Side-chain replacements in a minibinder against HigB

The starting design is a 71-residue minibinder that rests its third and fourth helices against the bacterial toxin HigB. All structures and binding outcomes described here come from computational prediction, and none is a measurement.

Target sequence: MCPGLSCRLIIDTCKYTQYTKTVIKTFRHKGLEDFFKQGSKAGIQPPHAGRLRLQLAKLDASKNHQDMNLPGWKLHPLAGNLKDHWAVWVNGNWRLIFTFDNGDAILVDYQDYH

Starting binder sequence: PLLSRKEIVEEMERIYEEAGGKDAKGVRRKWEELLAKNGVDLKEDFDDAGPNMTMEELKMIFSAIKAFLLQ

Here is the predicted structure of the unmutated complex.
Amino acid sequence: MCPGLSCRLIIDTCKYTQYTKTVIKTFRHKGLEDFFKQGSKAGIQPPHAGRLRLQLAKLDASKNHQDMNLPGWKLHPLAGNLKDHWAVWVNGNWRLIFTFDNGDAILVDYQDYH
Amino acid sequence: PLLSRKEIVEEMERIYEEAGGKDAKGVRRKWEELLAKNGVDLKEDFDDAGPNMTMEELKMIFSAIKAFLLQ
């Protein structure tokens, strides 16, 4: 079933998604990397697991920071030595931090900004 | 009796398209019911998005749910 768009357009979008490899390339946070790649909660706050799975899955499929502009995630730019980096809210004071290099998410980090 | 991840995504798409760009609250309610019925807990994420999501915002959150379910 072709939801709301022409079948031709939807098929073309899926085709480009299959050929365009957007991935998370590098992490600054080892615990987050282990969580993303292996599912280990040892290096993250366990109550964040659900939100982080969703955010990391979306980030892994994203080409630029605007793809992370979801309601409730409060996407915002960072400054100073993190110029060109972006953050979304995980829970409380915790942020998922990232930047992009040629369409791939890099230097992905997870920090408590308390 | 549980739907597969692909079937959940397909049903969410069907619900969205059936609404025809209208009734965002109906779409959200049906999505939340479908996800809960199939053991996918995203309640906090819907709560954080706020009570009055537009159809455009629903499409954005769906893109994340799809990425999560099909990874």

From the binder's third helix, Asp45 and Asp48 form salt bridges with the target's Arg51, and Ala49 lies against the target's loop residue Pro71. From the fourth, Glu57 and Met60 meet the same loop, while Ser63, Ala64, Ala67 and Phe68 line the target helix bearing Arg53, Leu54, Ala57 and Lys58. Every replacement below is in the binder. Each mutant is made from, and compared with, the best design so far, called the template.

The takeaway for Ala64Tyr is that predicted binding deteriorates sharply. Ala64, in the fourth helix, nestles among the target's Leu54, Lys58 and Trp73, and with tyrosine there the binder cannot be placed reliably. A large aromatic ring probably does not fit where a methyl group already reaches the target.

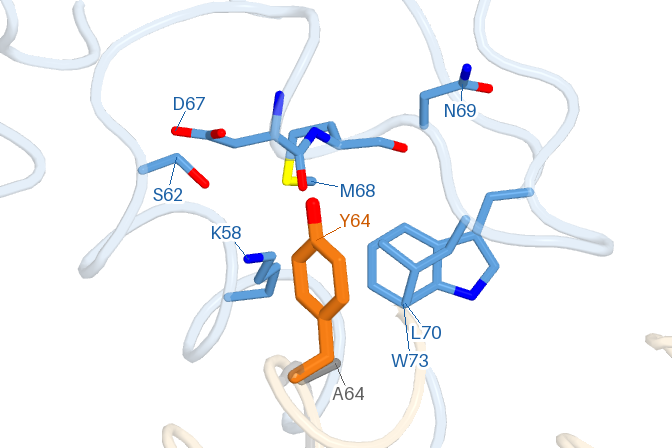
Ala64Tyr laid onto the earlier pose near the target's Lys58, Leu70 and Trp73, with the old side chain gray, the new one orange and target residues blue. Each close-up shows one of several predicted models, with close polar atoms joined by dashes; the text goes by what most predictions agree on, which may be fewer bonds.

For Asp45Gln, computed affinity shows an improvement over the template. This third-helix position trades its salt bridge with the target's Arg51 for a hydrogen bond and still lies against the target's Arg51 and Leu54. A longer, neutral side chain may be more comfortable beside the leucine while still offering the arginine a polar partner. Gln45 joins the template.

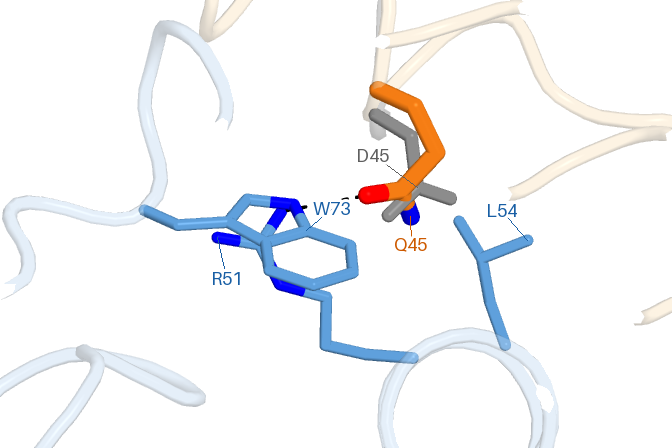
Asp45Gln with the target's Arg51, Leu54 and Trp73.

With Ala49Lys, predicted binding goes down steeply. Ala49 sits against the target's Pro71, and the lysine mutant has no dependable docked arrangement. The likely trouble is a long, charged side chain at a close, nonpolar contact.

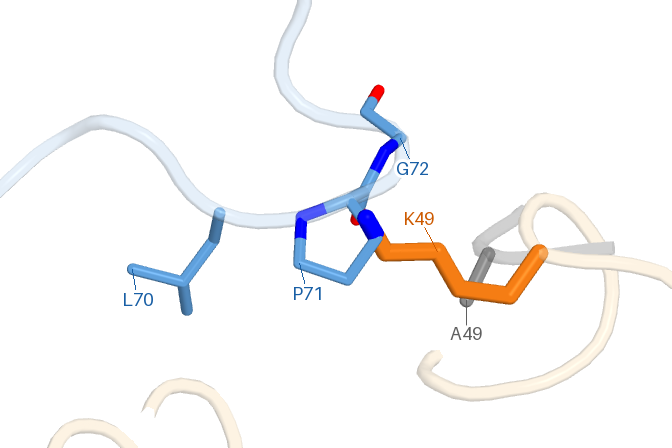
Ala49Lys laid onto the earlier pose beside the target's Leu70, Pro71 and Gly72.

The binder is next modified through Glu57Phe + Gln71Arg, and its expected affinity falls a long way. In the template, Glu57 leans on the target's Pro71, and the terminal Gln71 only grazes the target's Ala57. The mutant gives no trustworthy complex, so neither the new ring nor the new positive charge can be singled out from this result.

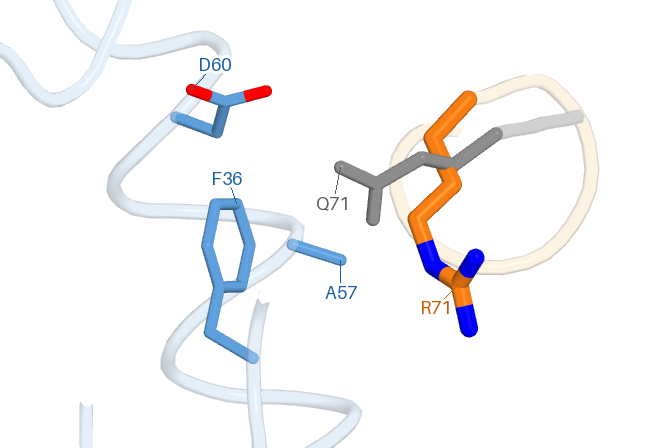
Gln71Arg with the target's Phe36, Ala57 and Asp60.

With Glu57Trp + Ala64Ile, the binder is predicted to grip the target far worse. Both replacements add bulk to the fourth helix, one facing the target's Pro71 and the other its Leu54, Lys58 and Trp73, and no convincing pose emerges. Crowding at position 64 would agree with the tyrosine result, but the tryptophan may contribute too.

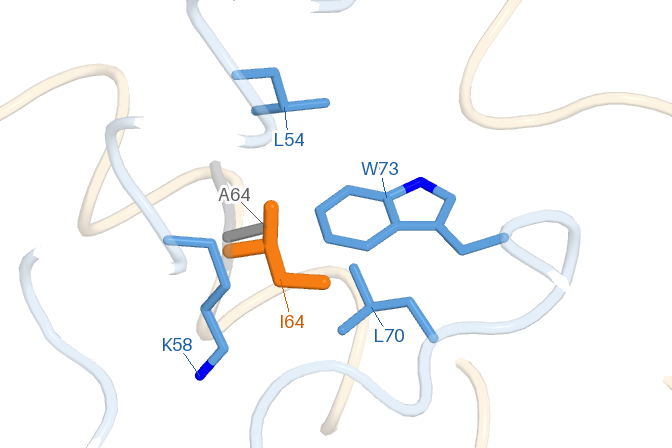
Ala64Ile laid onto the earlier pose among the target's Leu54, Lys58, Leu70 and Trp73.

For Leu42Glu + Ser63Asp, the upshot is that modelled binding deteriorates badly. Leu42, in a binder loop, brushes the target's Leu54, and Ser63 hydrogen-bonds to the target's Lys58. Aspartate might seem a natural partner for that lysine, yet the mutant's placement is uncertain. Either new charge could be costly to shield from water, and losing the leucine could also loosen the binder's own fold.

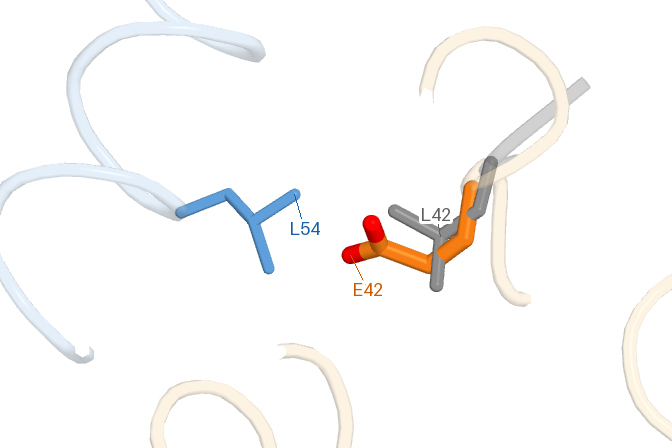
Leu42Glu laid onto the earlier pose near the target's Leu54.

The affinity predicted for Ile61Met is an improvement on the template. Ile61, in the fourth helix, rests against the target's Pro71, whereas methionine makes only light contact with the target's Leu70 and Pro71. These contacts do not explain the gain, though a flexible, unbranched chain may let the helix settle more easily against the loop. Met61 is carried forward.

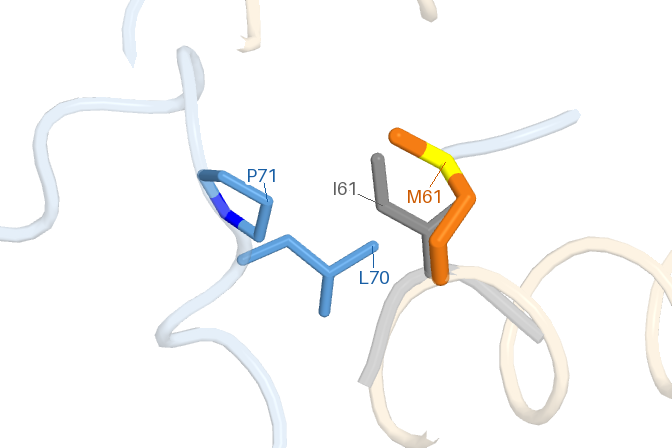
Ile61Met with the target's Leu70 and Pro71.

With Glu44Asp, computed binding stays put. Glu44, in the third helix, just reaches the target's Asn91, and the shorter aspartate has no lasting contact with the target. That peripheral touch appears to be worth little, and the template keeps Glu44.

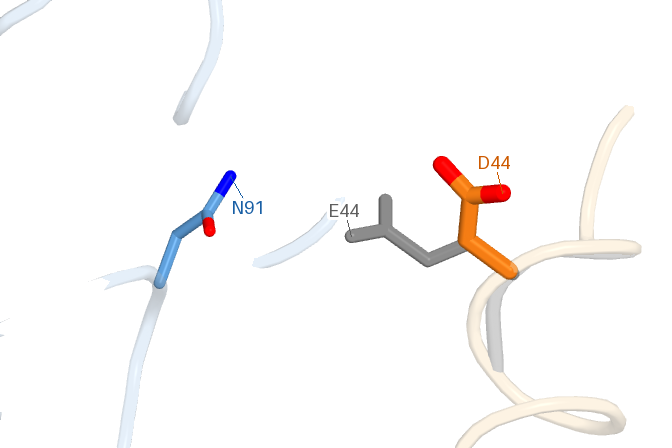
Glu44Asp with the target's Asn91.

Asp48Ala + Met60Lys modifies both contact helices, and predicted affinity holds steady. Position 48 gives up its salt bridge with the target's Arg51 and only skims that residue and the target's Gly72. Met60 lies against the target's Asp67 and Leu70 in the template, while lysine keeps the leucine contact and hydrogen-bonds to the backbone of the target's Asn69. The binder's Met53 also gains contact with the target's Pro71. Gains may offset a loss, or each change may matter little, and neither replacement is kept.

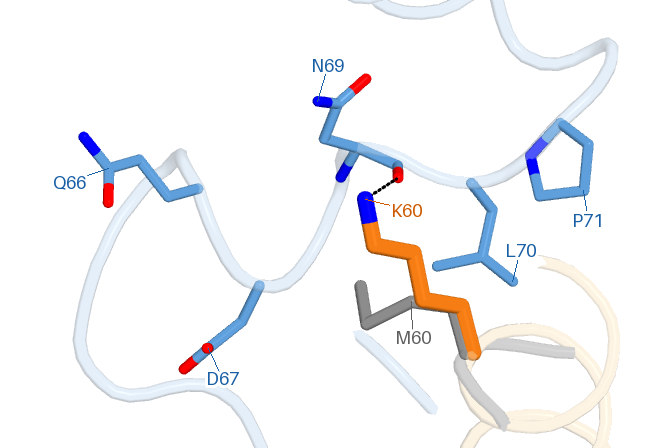
Met60Lys with the target's Gln66, Asp67, Asn69, Leu70 and Pro71.

Carrying Leu42Val + Ala49Ser, the binder is expected to grip the target much less well. Valine shortens the loop residue near the target's Leu54, and serine puts a hydroxyl where Ala49 meets the target's Pro71. Modest as both changes are, the mutant finds no reliable pose. Each position has figured in an earlier loss, and either could be responsible here.

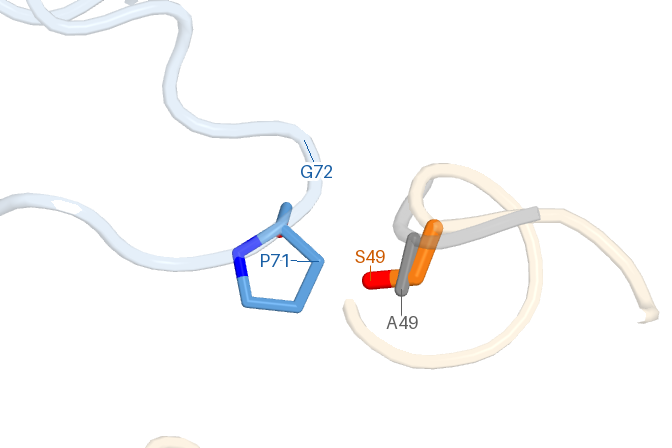
Ala49Ser laid onto the earlier pose beside the target's Pro71 and Gly72.

The takeaway for Glu44Leu is that modelled binding holds steady. Like aspartate, leucine loses the faint contact with the target's Asn91 and finds no consistent substitute. Since acidic and hydrophobic side chains fare alike, position 44 probably lies outside the working interface. The template is unchanged.

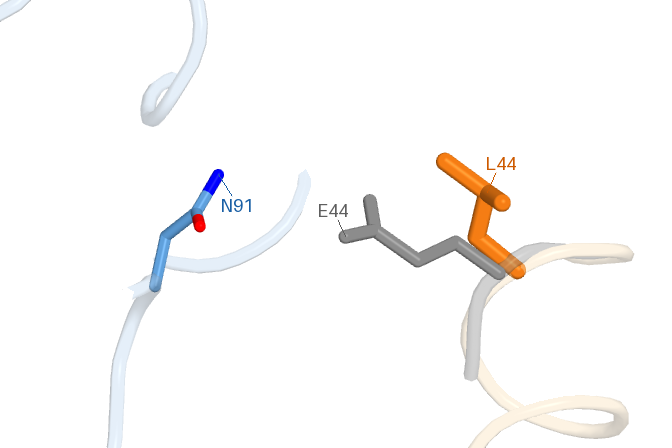
Glu44Leu with the target's Asn91.

For Ala49Met, computed affinity shows a large decline from the template. Methionine extends the contact from the target's Pro71 to its Leu70 and Trp73. However, the binder's Gln45 loses its hydrogen bond to the target's Arg51, and the binder's Met60 shifts from the target's Asp67 to Asn69. The larger side chain seems to nudge the binder out of position, so touching more of the target locally need not help overall.

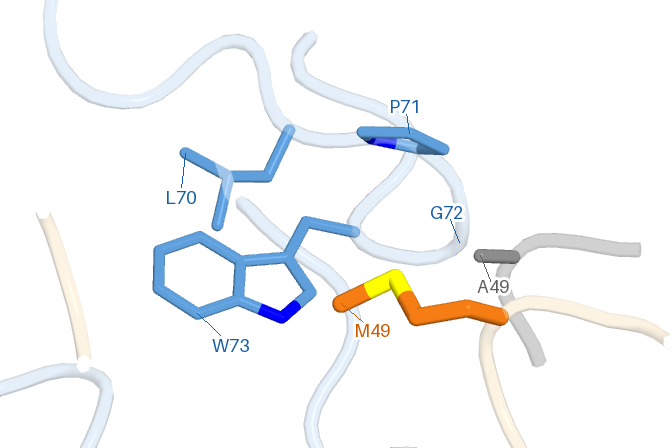
Ala49Met with the target's Leu70, Pro71, Gly72 and Trp73.

With Asp48Gln, predicted binding stays where it is. The salt bridge to the target's Arg51 becomes a hydrogen bond, the same exchange that accompanied a gain at position 45. Together with the earlier mutant containing Ala48, this suggests that the charge here is dispensable. Asp48 remains in the template.

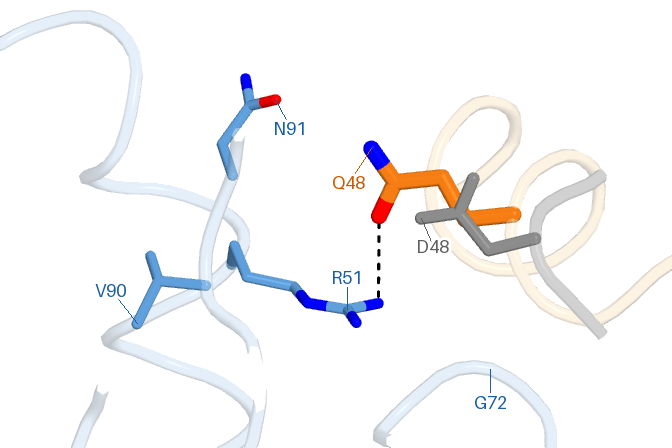
Asp48Gln with the target's Arg51, Gly72, Val90 and Asn91.

When the binder is modified through Glu57Thr, its expected affinity falls sharply. Threonine still meets the target's Pro71, but the binder's Gln45 loses its hydrogen bond to the target's Arg51, and the binder's Met60 parts from the target's Asp67. Both losses also occur with Ala49Met. A short, beta-branched residue may suit this helix poorly or change how it rests on the loop.

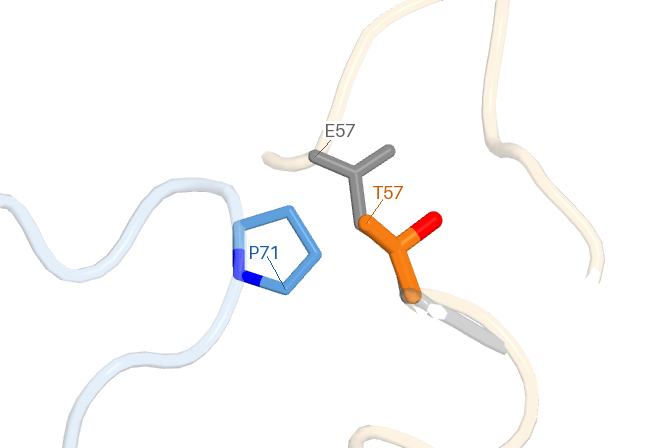
Glu57Thr with the target's Pro71.

With Ala67Tyr, the binder's modelled grip on the target is far worse. Ala67, late in the fourth helix, faces the target's Ala57. Tyrosine keeps that contact and adds the target's Ala61, while the binder's Ala64 loses touch with the target's Trp73. Facing alanines let helices approach closely, and the ring plausibly props them apart.

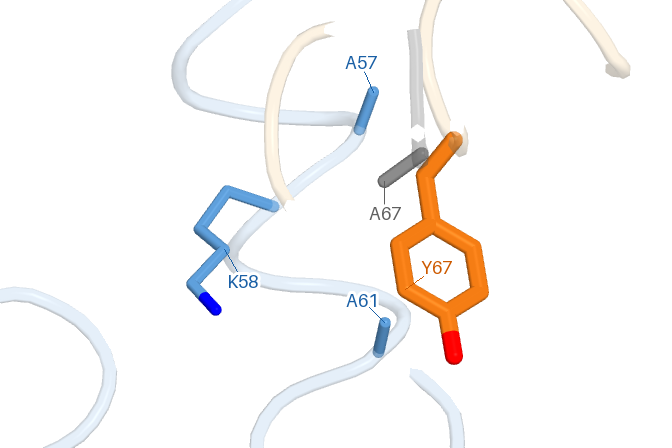
Ala67Tyr with the target's Ala57, Lys58 and Ala61.

The upshot of Glu57Gln + Phe68Leu is that predicted binding improves. Glutamine keeps the length of glutamate and its contact with the target's Pro71, without the charge. Leucine keeps the phenylalanine's contacts with the target's Arg53 and Leu54 and adds the target's Ala57, perhaps because it fits the helix surface more closely. The binder's Ala64 again loses the target's Trp73, so that contact appears inessential. The gain cannot be apportioned between the replacements, and both enter the template.

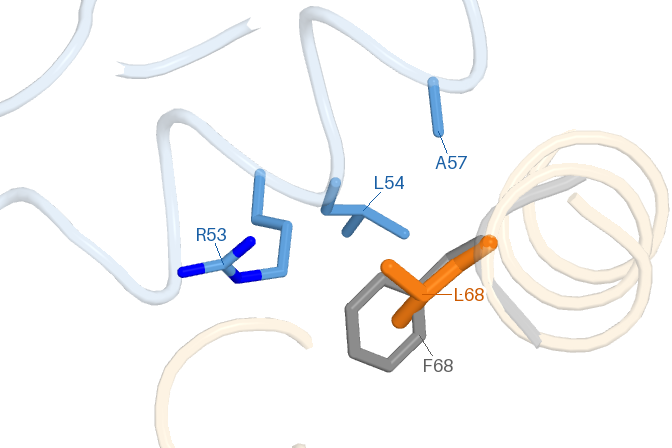
Phe68Leu with the target's Arg53, Leu54 and Ala57.

For Gln71Arg alone, computed affinity shows no real departure from the template. The terminal glutamine now has no persistent target contact, whereas arginine lies along the target's Phe36 and Ala57 and hydrogen-bonds to the backbone of that phenylalanine. Contacts from a mobile chain end may be worth little, and the replacement is not kept. Its neutrality points to Glu57Phe as the likelier cause of the earlier paired loss, although the template has changed since.

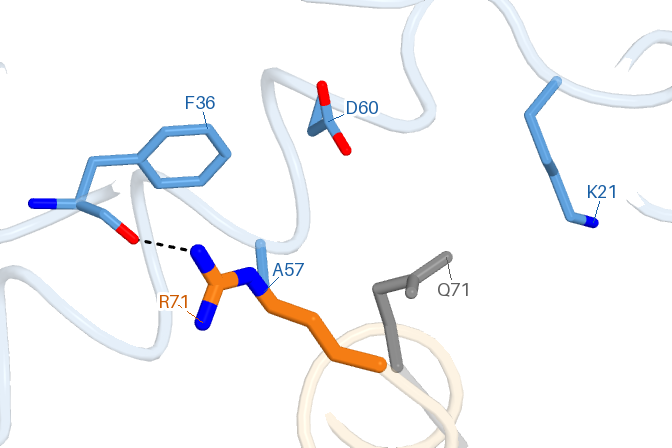
Gln71Arg with the target's Lys21, Phe36, Ala57 and Asp60.

With Ala49Phe + Ala64Val, predicted binding goes down heavily. The replacements enlarge the alanine facing the target's Pro71 and the one facing its Leu54 and Lys58, and the complex cannot be modelled with confidence. Their effects are inseparable, but crowding would fit the earlier single replacements at both positions.

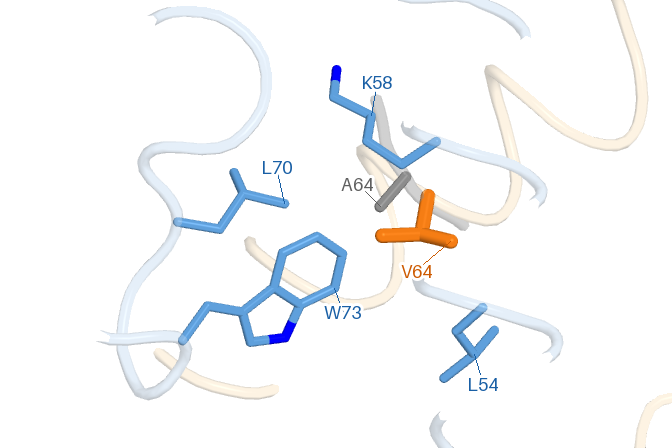
Ala64Val with the target's Leu54, Lys58, Leu70 and Trp73.

The best design overall is Asp45Gln + Glu57Gln + Ile61Met + Phe68Leu. It is predicted to bind far better than the starting design, and its interface is modelled with confidence.

Final binder sequence: PLLSRKEIVEEMERIYEEAGGKDAKGVRRKWEELLAKNGVDLKEQFDDAGPNMTMEQLKMMFSAIKALLLQ

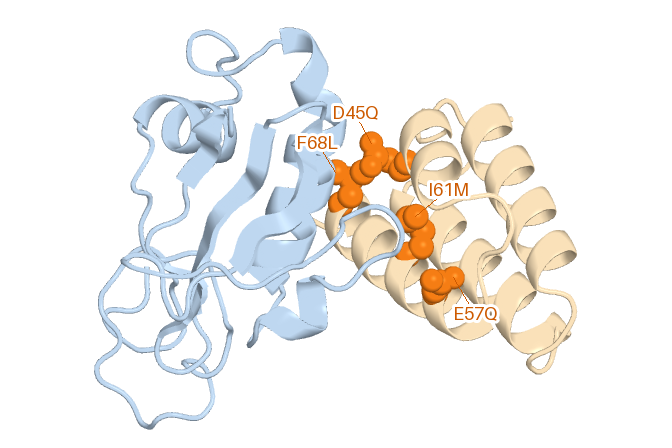
The whole final complex, with the target pale blue, the binder pale orange and side chains that differ from the start as orange spheres.

Against this face of HigB, the predictions favor a close fit over added bulk. They favor alanine at binder position 49, against the target's Pro71, at 64, against its Leu54 and Lys58, and at 67, against its Ala57. Every mutant that alters one of these fares far worse, including single replacements at each. Leu42 and Ser63, the partner of the target's Lys58, are also safest left alone, though they are changed only in pairs.

Opposite the target's Arg51, the predictions prefer neutral, hydrogen-bonding glutamine at binder position 45 and accept aspartate or glutamine at 48. Along the target's Leu70 and Pro71, they favor flexible methionine at binder position 61 and a long, unbranched side chain at 60 and at 57, where threonine and, less certainly, aromatic rings are best avoided. Leucine at binder position 68 suits the target's Arg53, Leu54 and Ala57, with its support coming jointly with Gln57. The replacements tried at the binder's peripheral positions 44 and 71 bring no predicted gain, even when they add contacts.